Interviewer: The target is a DUF1090 domain-containing protein from Helicobacter.

Target sequence: MTKHSGIKSIFVCAMCCSMAYAGAVCDYKIDKAMEGVRSYQAYKNSKKFDENKLKEAKSKLDSLLKSCDDEAVLKEMEEYIAKTKKRYEVAKQNLAILDSSKNPHQITQAKLECKIAHIEYIAAKQEELRLKDLQKSNR

Starting minibinder: NRSDYYDKFDPFRERLEEMIEDYREQMAEIESDGGSEPERERKPNRIKDKHLRELDEFEPEFREFMEEMAKER

Co-folded model of the target and the binder:
């Protein structure tokens, strides 16, 4: 089986000459960035087309193609996990304060915000596990 | 950053974001409505109860999803 929509083969003749040898984590991030560009381009002929969003997606892809490093991506993921964990802790504190204030409508909104923050934290941890599994893959 | 999420979490996150957006919109409509004082109290309570019920439906679905993810890992 060819390993070449990409760059994962020791048979490296199909590699793009500008591509860094960054590993499986960077390949995943580049694939996701390419999906982002294609997604925004699909709206090119519609009212929903946002040229700025497409430009941002292309800039993100270009940056990854020029200078992606698996360890740097994992470090950014650790920082993002810390950020989402802190937002979850703050959301829990905000809910606890409102319980003592006895405002049921503010409590309802705080519960929703707490669930969103919780899911974002859990999702970030799951994404980190995926990236670490990719890094340890010997394909 | 949404591209950093595990793709299977997005539907649950989007569902919660829709719940809070809907809650905020309905509460804002009540504030702009010139209705009577009893109705201004009853409408917020009905909206609150609706969203608490939606959270009660959400929780077991998300828990089942998390259990299935743990098995697939």
């Amino acid at each position: 089986m060819t390993k070449h929509s990409g760059i994962k083969s020791i048979f490296v003749c199909a590699m793009c000459c500008s591509m860094a040898y960054a590993g499986a984590v960077c390949d995943y991030k580049i694939d996701k960035a390419m999906e982002g560009v294609r997604s925004y381009q699909a709206y090119k002929n519609s009212k929903k087309f946002d040229e700025n969003k497409l430009k941002e997606a292309k800039s993100k892809l270009d940056s990854l193609l020029k200078s992606c490093d698996d360890e740097a991506v994992l470090k950014e993921m650790e920082e993002y996990i810390a950020k989402t964990k802190k937002r979850y802790e703050v959301a829990k504190q905000n809910l606890a304060i409102l319980d003592s204030s006895k405002n049921p409508h503010q409590i309802t909104q705080a519960k929703l915000e707490c669930k969103i923050a919780h899911i974002e934290y859990i999702a970030a941890k799951q994404e980190e596990l995926r990236l670490k599994d990719l890094q340890k893959s010997n394909r | 950053n949404r591209s950093d999420y595990y793709d299977k979490f997005d539907p649950f996150r989007e569902r919660l974001e829709e719940m809070i957006e809907d809650y905020r919109e309905q509460m804002a409509e009540i504030e702009s409505d010139g209705g009577s004082e009893p109705e201004r109290e009853r409408k917020p309570n009905r909206i609150k109860d609706k969203h608490l019920r939606e959270l009660d439906e959400f929780e077991p679905e998300f828990r089942e999803f998390m259990e299935e993810m743990a098995k697939e890992r």

Designer: All structures and binding outcomes here are computed predictions, not measurements.

Interviewer: The first variant makes I20F and F58E in the binder. What do the original residues touch?

Designer: I20, in helix 1, lies against target Q109, L112 and E113, and F58, in helix 2, against target I119. The variant ranks lower than the start, with no reliable pose. A bulkier ring may crowd one site, or glutamate may suit the nonpolar I119 poorly.

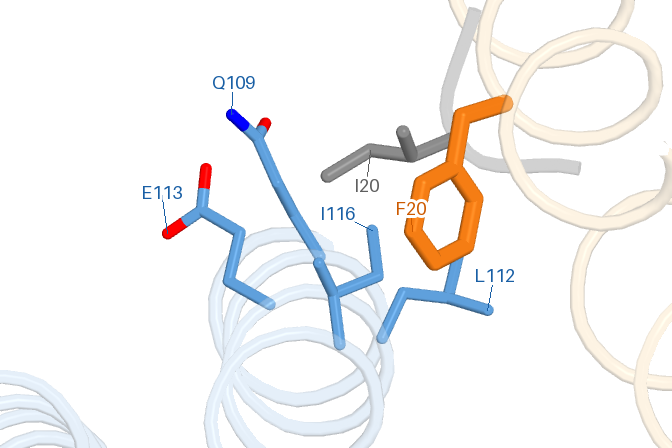
I20F near target Q109, L112, E113 and I116, with the old side chain gray, the new one orange and target residues blue. The close-ups each come from a single predicted structure, whose polar contacts are dashed; only those that persist from model to model count as bonds in the text.

Interviewer: What about R24E with E59R?

Designer: Binder R24 forms a salt bridge with target E113, and binder E59 with target K115. This ranks lower, and its placement is uncertain. Each reversal probably turns attraction into repulsion.

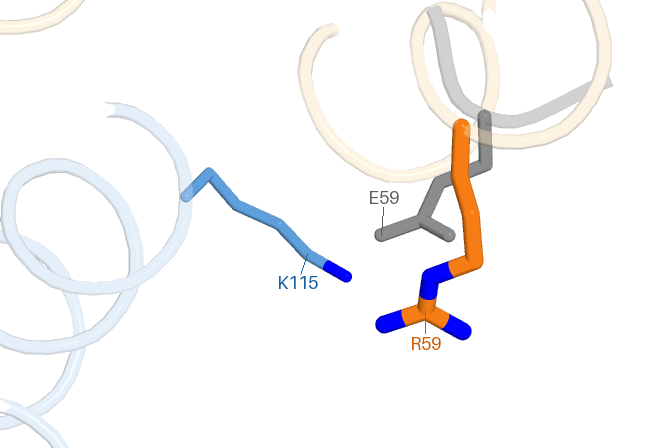
E59R beside target K115.

Interviewer: And L55I alone?

Designer: L55, in helix 2, rests against target L112 and K115. Isoleucine ranks lower, leaving no dependable pose. It is similarly nonpolar, so its branching near the backbone may fit the site or the helix less well.

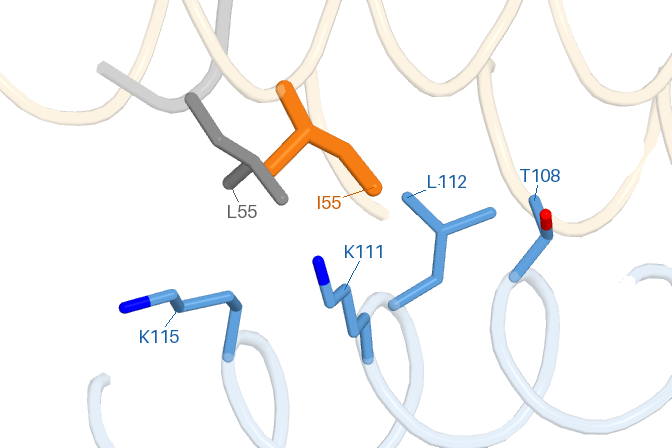
L55I among target T108, K111, L112 and K115.

Interviewer: How do R13D and E59A fare?

Designer: Binder R13 pairs with target E120, and binder E59 with target K115. The variant ranks lower and cannot be placed with confidence. Aspartate would face another acid, and alanine cannot form a salt bridge, so either could be responsible.

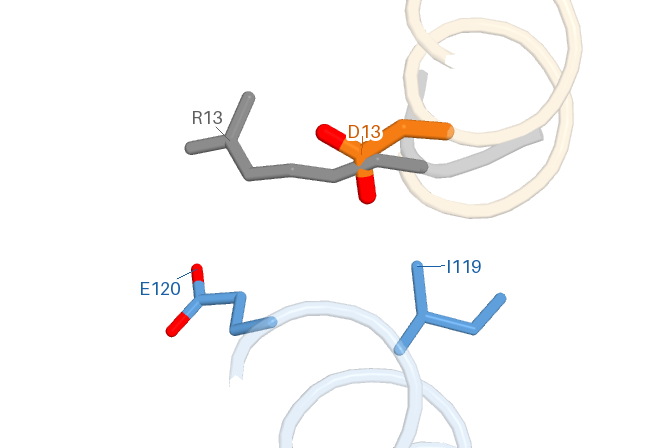
R13D near target I119 and E120.

Interviewer: What happens with Y5F and K48R?

Designer: Y5, early in helix 1, touches target Y80, while K48, in helix 2, meets target P104, H105 and T108. The pair ranks higher and becomes the incumbent, the design that further edits build on. The binder now sits differently, with F5 against target Q126 and R48 against target Q109 and L112. The gain may come from this rearrangement, and neither edit can be credited alone.

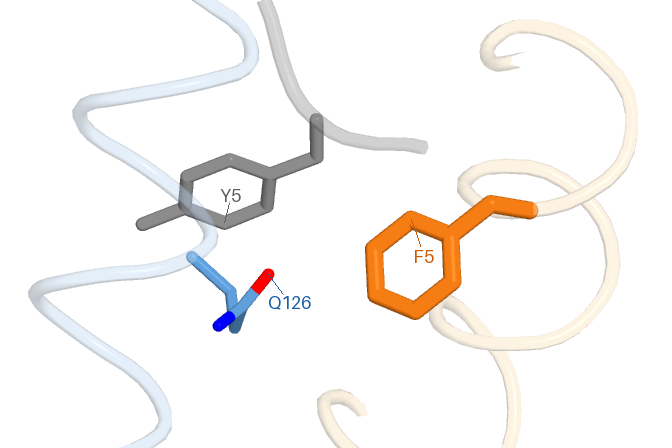
Y5F beside target Q126.

Interviewer: From there, what about F9L and D10A?

Designer: In helix 1, F9 contacts target A123 and Q126, and D10 pairs with target R130 while lying near the acidic target E127. This ranks far lower, with no trustworthy pose. Losing the ring's surface, the salt bridge or both could explain it.

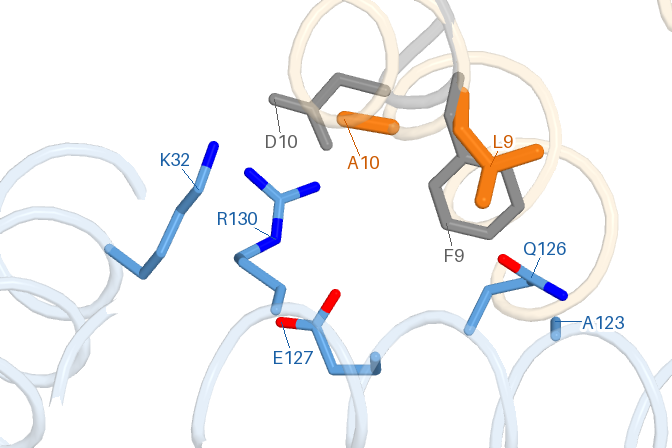
F9L and D10A with target K32, A123, Q126, E127 and R130.

Interviewer: And E25V with M66Y?

Designer: Binder E25 bridges to target K53, and binder M66 touches target Q126. The ranking is about level, so the incumbent stays. V25 finds no steady partner, while Y66 meets target I122 and K125. Binder F9, E21 and F58 also lose contacts, which may offset the new packing.

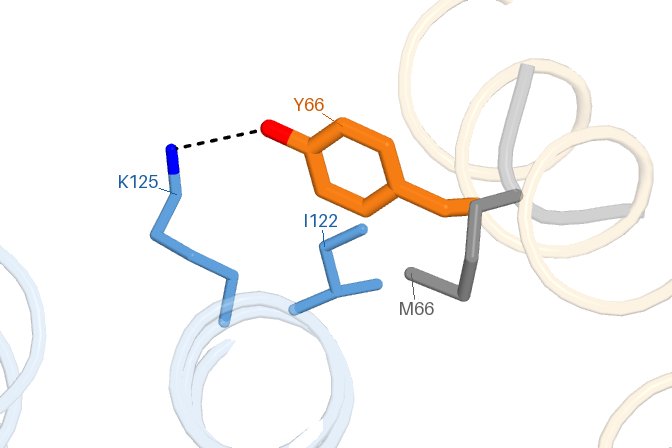
M66Y near target I122 and K125.

Interviewer: What do D10H and N45S do?

Designer: Binder D10 pairs with target R130, and N45, in helix 2, hydrogen-bonds to target H105. Together the edits rank far lower, and the pose is unresolved. Histidine lacks the negative charge, and serine may be too short to reach its partner.

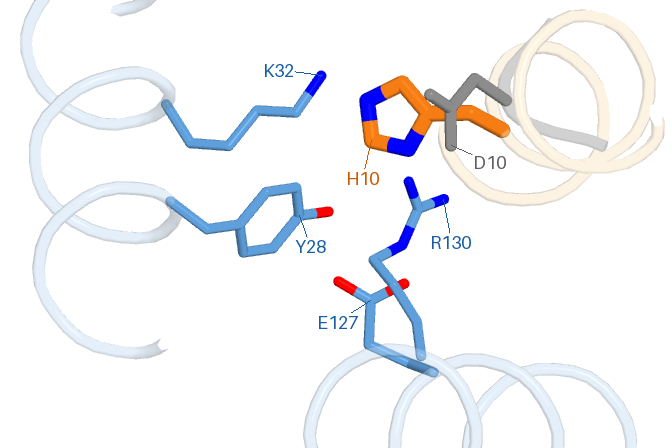
D10H among target Y28, K32, E127 and R130.

Interviewer: How about E72A and R73Q?

Designer: Both sit at the binder's C-terminal end, without steady target contact in the incumbent. The variant ranks higher, and both edits are kept. Neither new residue makes a steady contact either, so the contacts don't explain the gain.

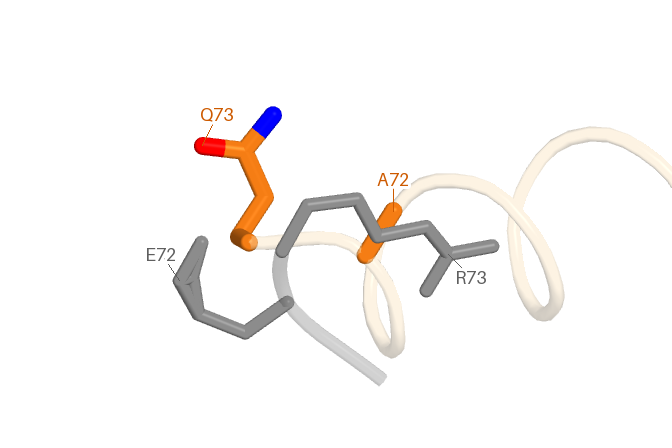
E72A and R73Q, with no target residue close enough to draw.

Interviewer: What about D10Q by itself?

Designer: Binder D10 now bridges to target K32 and R130. Glutamine ranks far lower, with no convincing placement. This isolates position 10 and suggests that a short, negatively charged side chain matters beside those basic residues, despite nearby target E127.

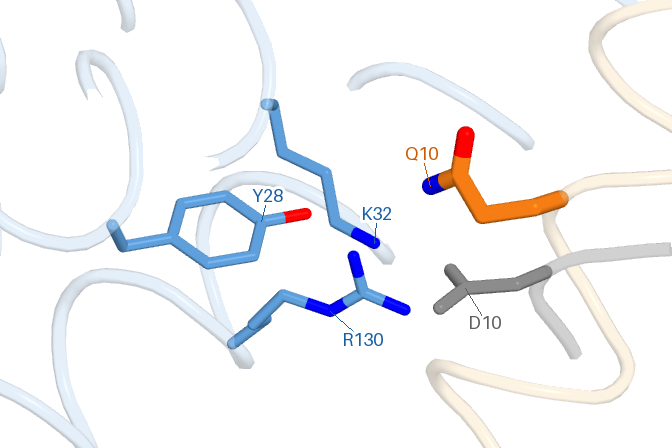
D10Q near target Y28, K32 and R130.

Interviewer: And F9L with R24A?

Designer: Binder F9 lies against target A123 and Q126. Binder R24, in this pose, pairs with target E120 and sits near target R87. The result ranks far lower and lacks a reliable pose. Alanine gives up the salt bridge, but the smaller leucine could also contribute.

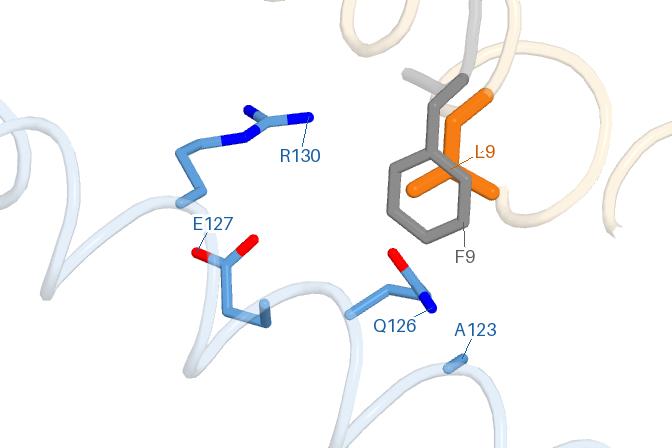
F9L beside target A123, Q126, E127 and R130.

Interviewer: Where do Y6T and E14M land?

Designer: Y6, in helix 1, leans on target R130 and hydrogen-bonds to its backbone and to target D133. Binder E14 has no steady partner. They rank far lower, with the placement in doubt. Threonine probably cannot span the distance tyrosine does, though E14M may matter too.

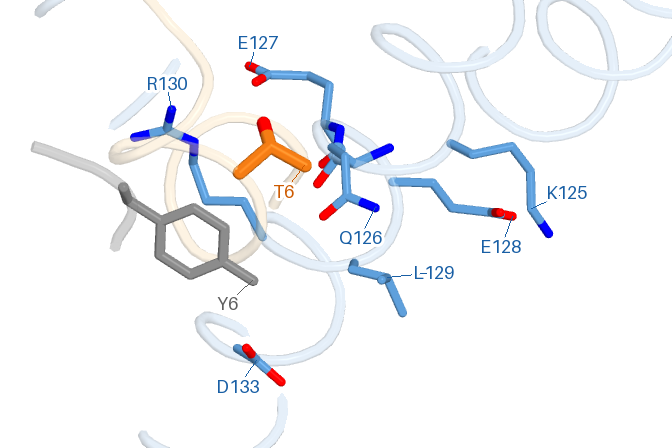
Y6T near target Q126, L129, R130 and D133.

Interviewer: What of E59K with M66N?

Designer: In helix 2, E59 pairs with target K115 and touches target I119, while M66 meets target Q126. This variant ranks far lower, and no clear pose emerges. Lysine would likely repel K115, and asparagine offers less packing surface than methionine.

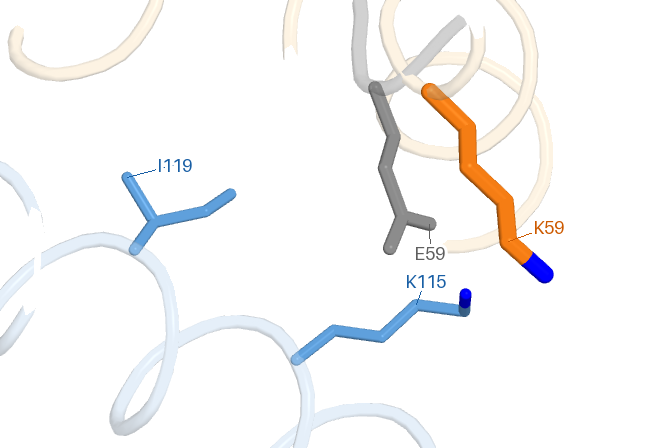
E59K beside target K115 and I119.

Interviewer: And L16Y alone?

Designer: L16, in helix 1, contacts target I119. Tyrosine ranks higher and joins the incumbent. It keeps I119 and reaches target A123, so broader coverage of this nonpolar patch may help. Other shifts could matter: binder Y6 gains a hydrogen bond to the target L129 backbone, and binder D10 is no longer close to target E127, although binder I20 and L55 lose some packing.

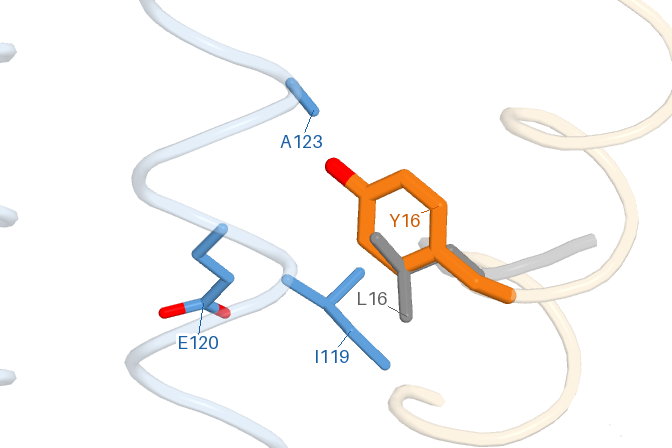
L16Y near target I119, E120 and A123.

Interviewer: How does D10S with R13H compare?

Designer: Binder D10 bridges to target R130, while binder R13 sits near the positive target K32 and R130. It ranks far lower, without a dependable pose. Any relief of repulsion at position 13 seems outweighed by losing the aspartate, in line with D10Q.

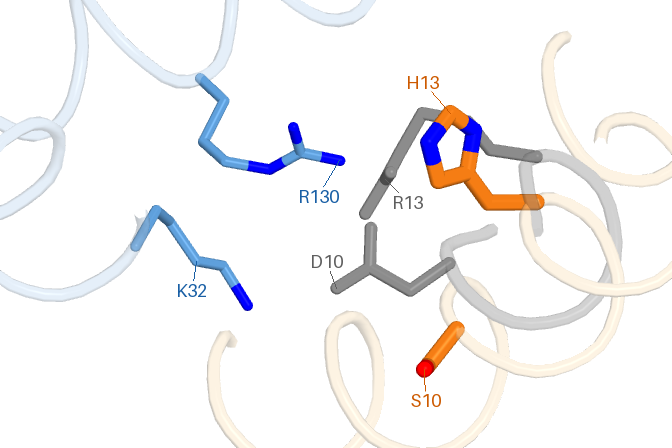
D10S and R13H with target K32 and R130.

Interviewer: What about F9L and E59D?

Designer: Binder F9 still touches target A123 and Q126, and binder E59 pairs with target K115. The pair ranks far lower, and its docking is uncertain. Aspartate keeps the charge but may lack the reach. F9L also appears in other poorly ranked variants, though never alone, so the cause stays open.

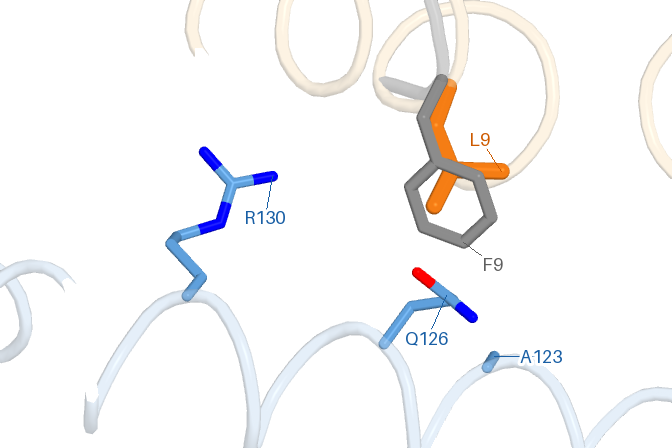
F9L near target A123, Q126 and R130.

Interviewer: And F5Y with Y6F?

Designer: Binder F5 rests on target Q126, and binder Y6 hydrogen-bonds to target D133 and the backbone of target L129 and R130. The swap ranks lower. Y5 hydrogen-bonds to Q126, while F6 lies against L129 and R130 without those polar bonds. Binder R2 and D49 gain contacts, and binder Y16 loses target A123. The hydroxyl seems more useful at position 6 than at 5.

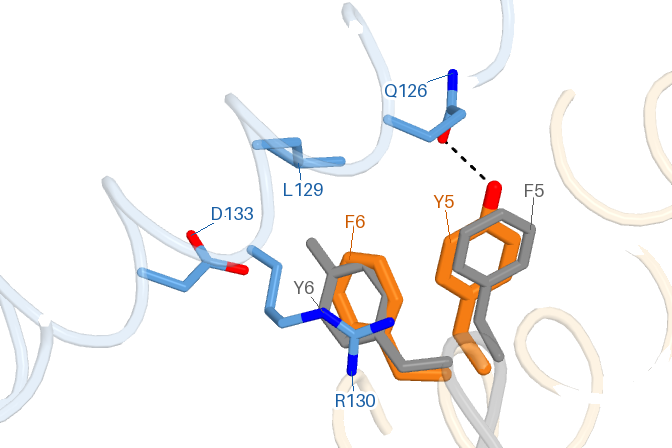
F5Y and Y6F with target Q126, L129, R130 and D133.

Interviewer: What comes of I20L and E59K?

Designer: Binder I20 sits against target I116, and binder E59 bridges to target K115. Far lower is where this ranks, with no credible pose. Placing lysine opposite lysine is the likelier cause, but leucine's different shape isn't tested separately.

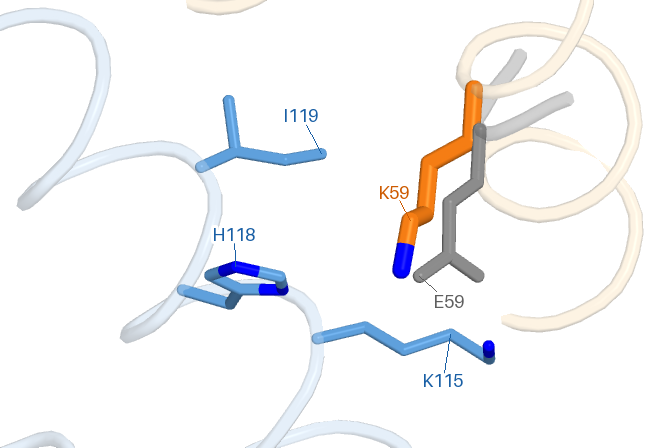
E59K near target K115, H118 and I119.

Interviewer: How about Y16V with M69V?

Designer: Binder Y16 covers target I119 and A123, while M69, late in helix 2, has no steady contact. The variant ranks higher, and both edits stay. V16 keeps only I119, and V69 nestles against target I122, K125 and Q126. Binder R13 now touches A123, and binder R2 and Y6 gain packing, while F9 loses its contacts and binder E21 its bridge to target K53. The new packing by helix 2 may drive the gain, but the edits aren't separated.

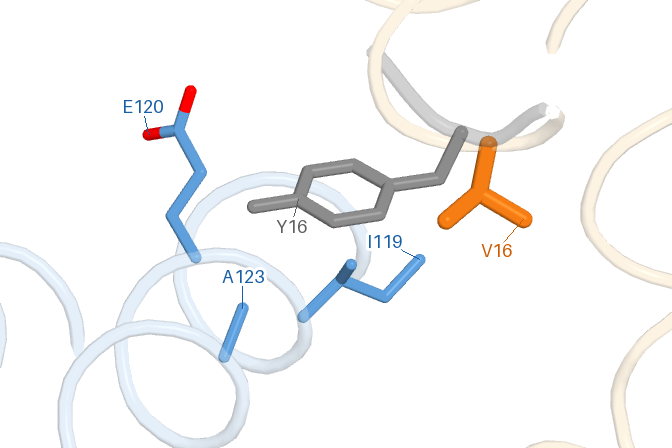
Y16V beside target I119, E120 and A123.

Interviewer: Which design is best overall?

Designer: That one, carrying Y5F, L16V, K48R, M69V, E72A and R73Q relative to the start. It ranks far higher than the starting design, and its predicted interface is confident.

Final sequence: NRSDFYDKFDPFRERVEEMIEDYREQMAEIESDGGSEPERERKPNRIRDKHLRELDEFEPEFREFMEEVAKAQ

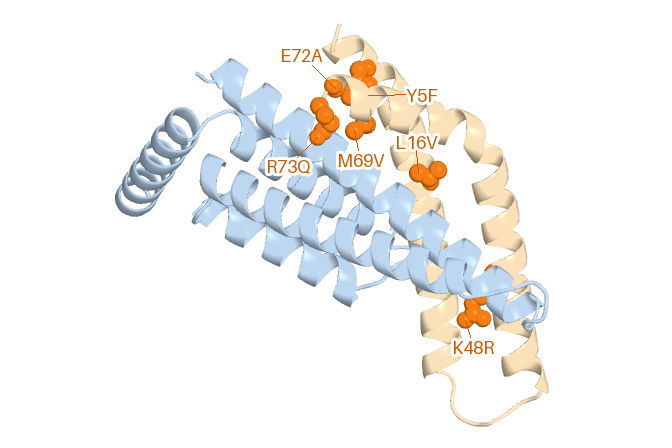
The whole final complex, with the target pale blue, the binder pale orange and side chains that differ from the start as orange spheres.

Interviewer: So what does this target want from a binder?

Designer: The predictions favor two helices laying nonpolar side chains along target L112, I116, I119 and I122. Binder V16, I20 and Y23 do this from one helix, and L52, F62, F65, M66 and V69 from the other. Shape appears to count: leucine is preferred over isoleucine at binder position 55, whereas position 16 accommodates tyrosine or, alongside V69, valine.

Around that core, they favor matched polar partners. The clearest is aspartate at binder position 10, facing target R130. Paired edits also support glutamate at 59 for target K115, arginine at 24 for target E120, and tyrosine at 6 for target D133 and the nearby backbone. Binder F5 with R48, and A72 with Q73, are favored as pairs.

The predictions argue against neutralizing binder D10, putting a positive charge opposite target K115, or giving up the hydrogen bonds of binder Y6. They also suggest caution with F9L, although binder F9 has no steady target contact in the final model.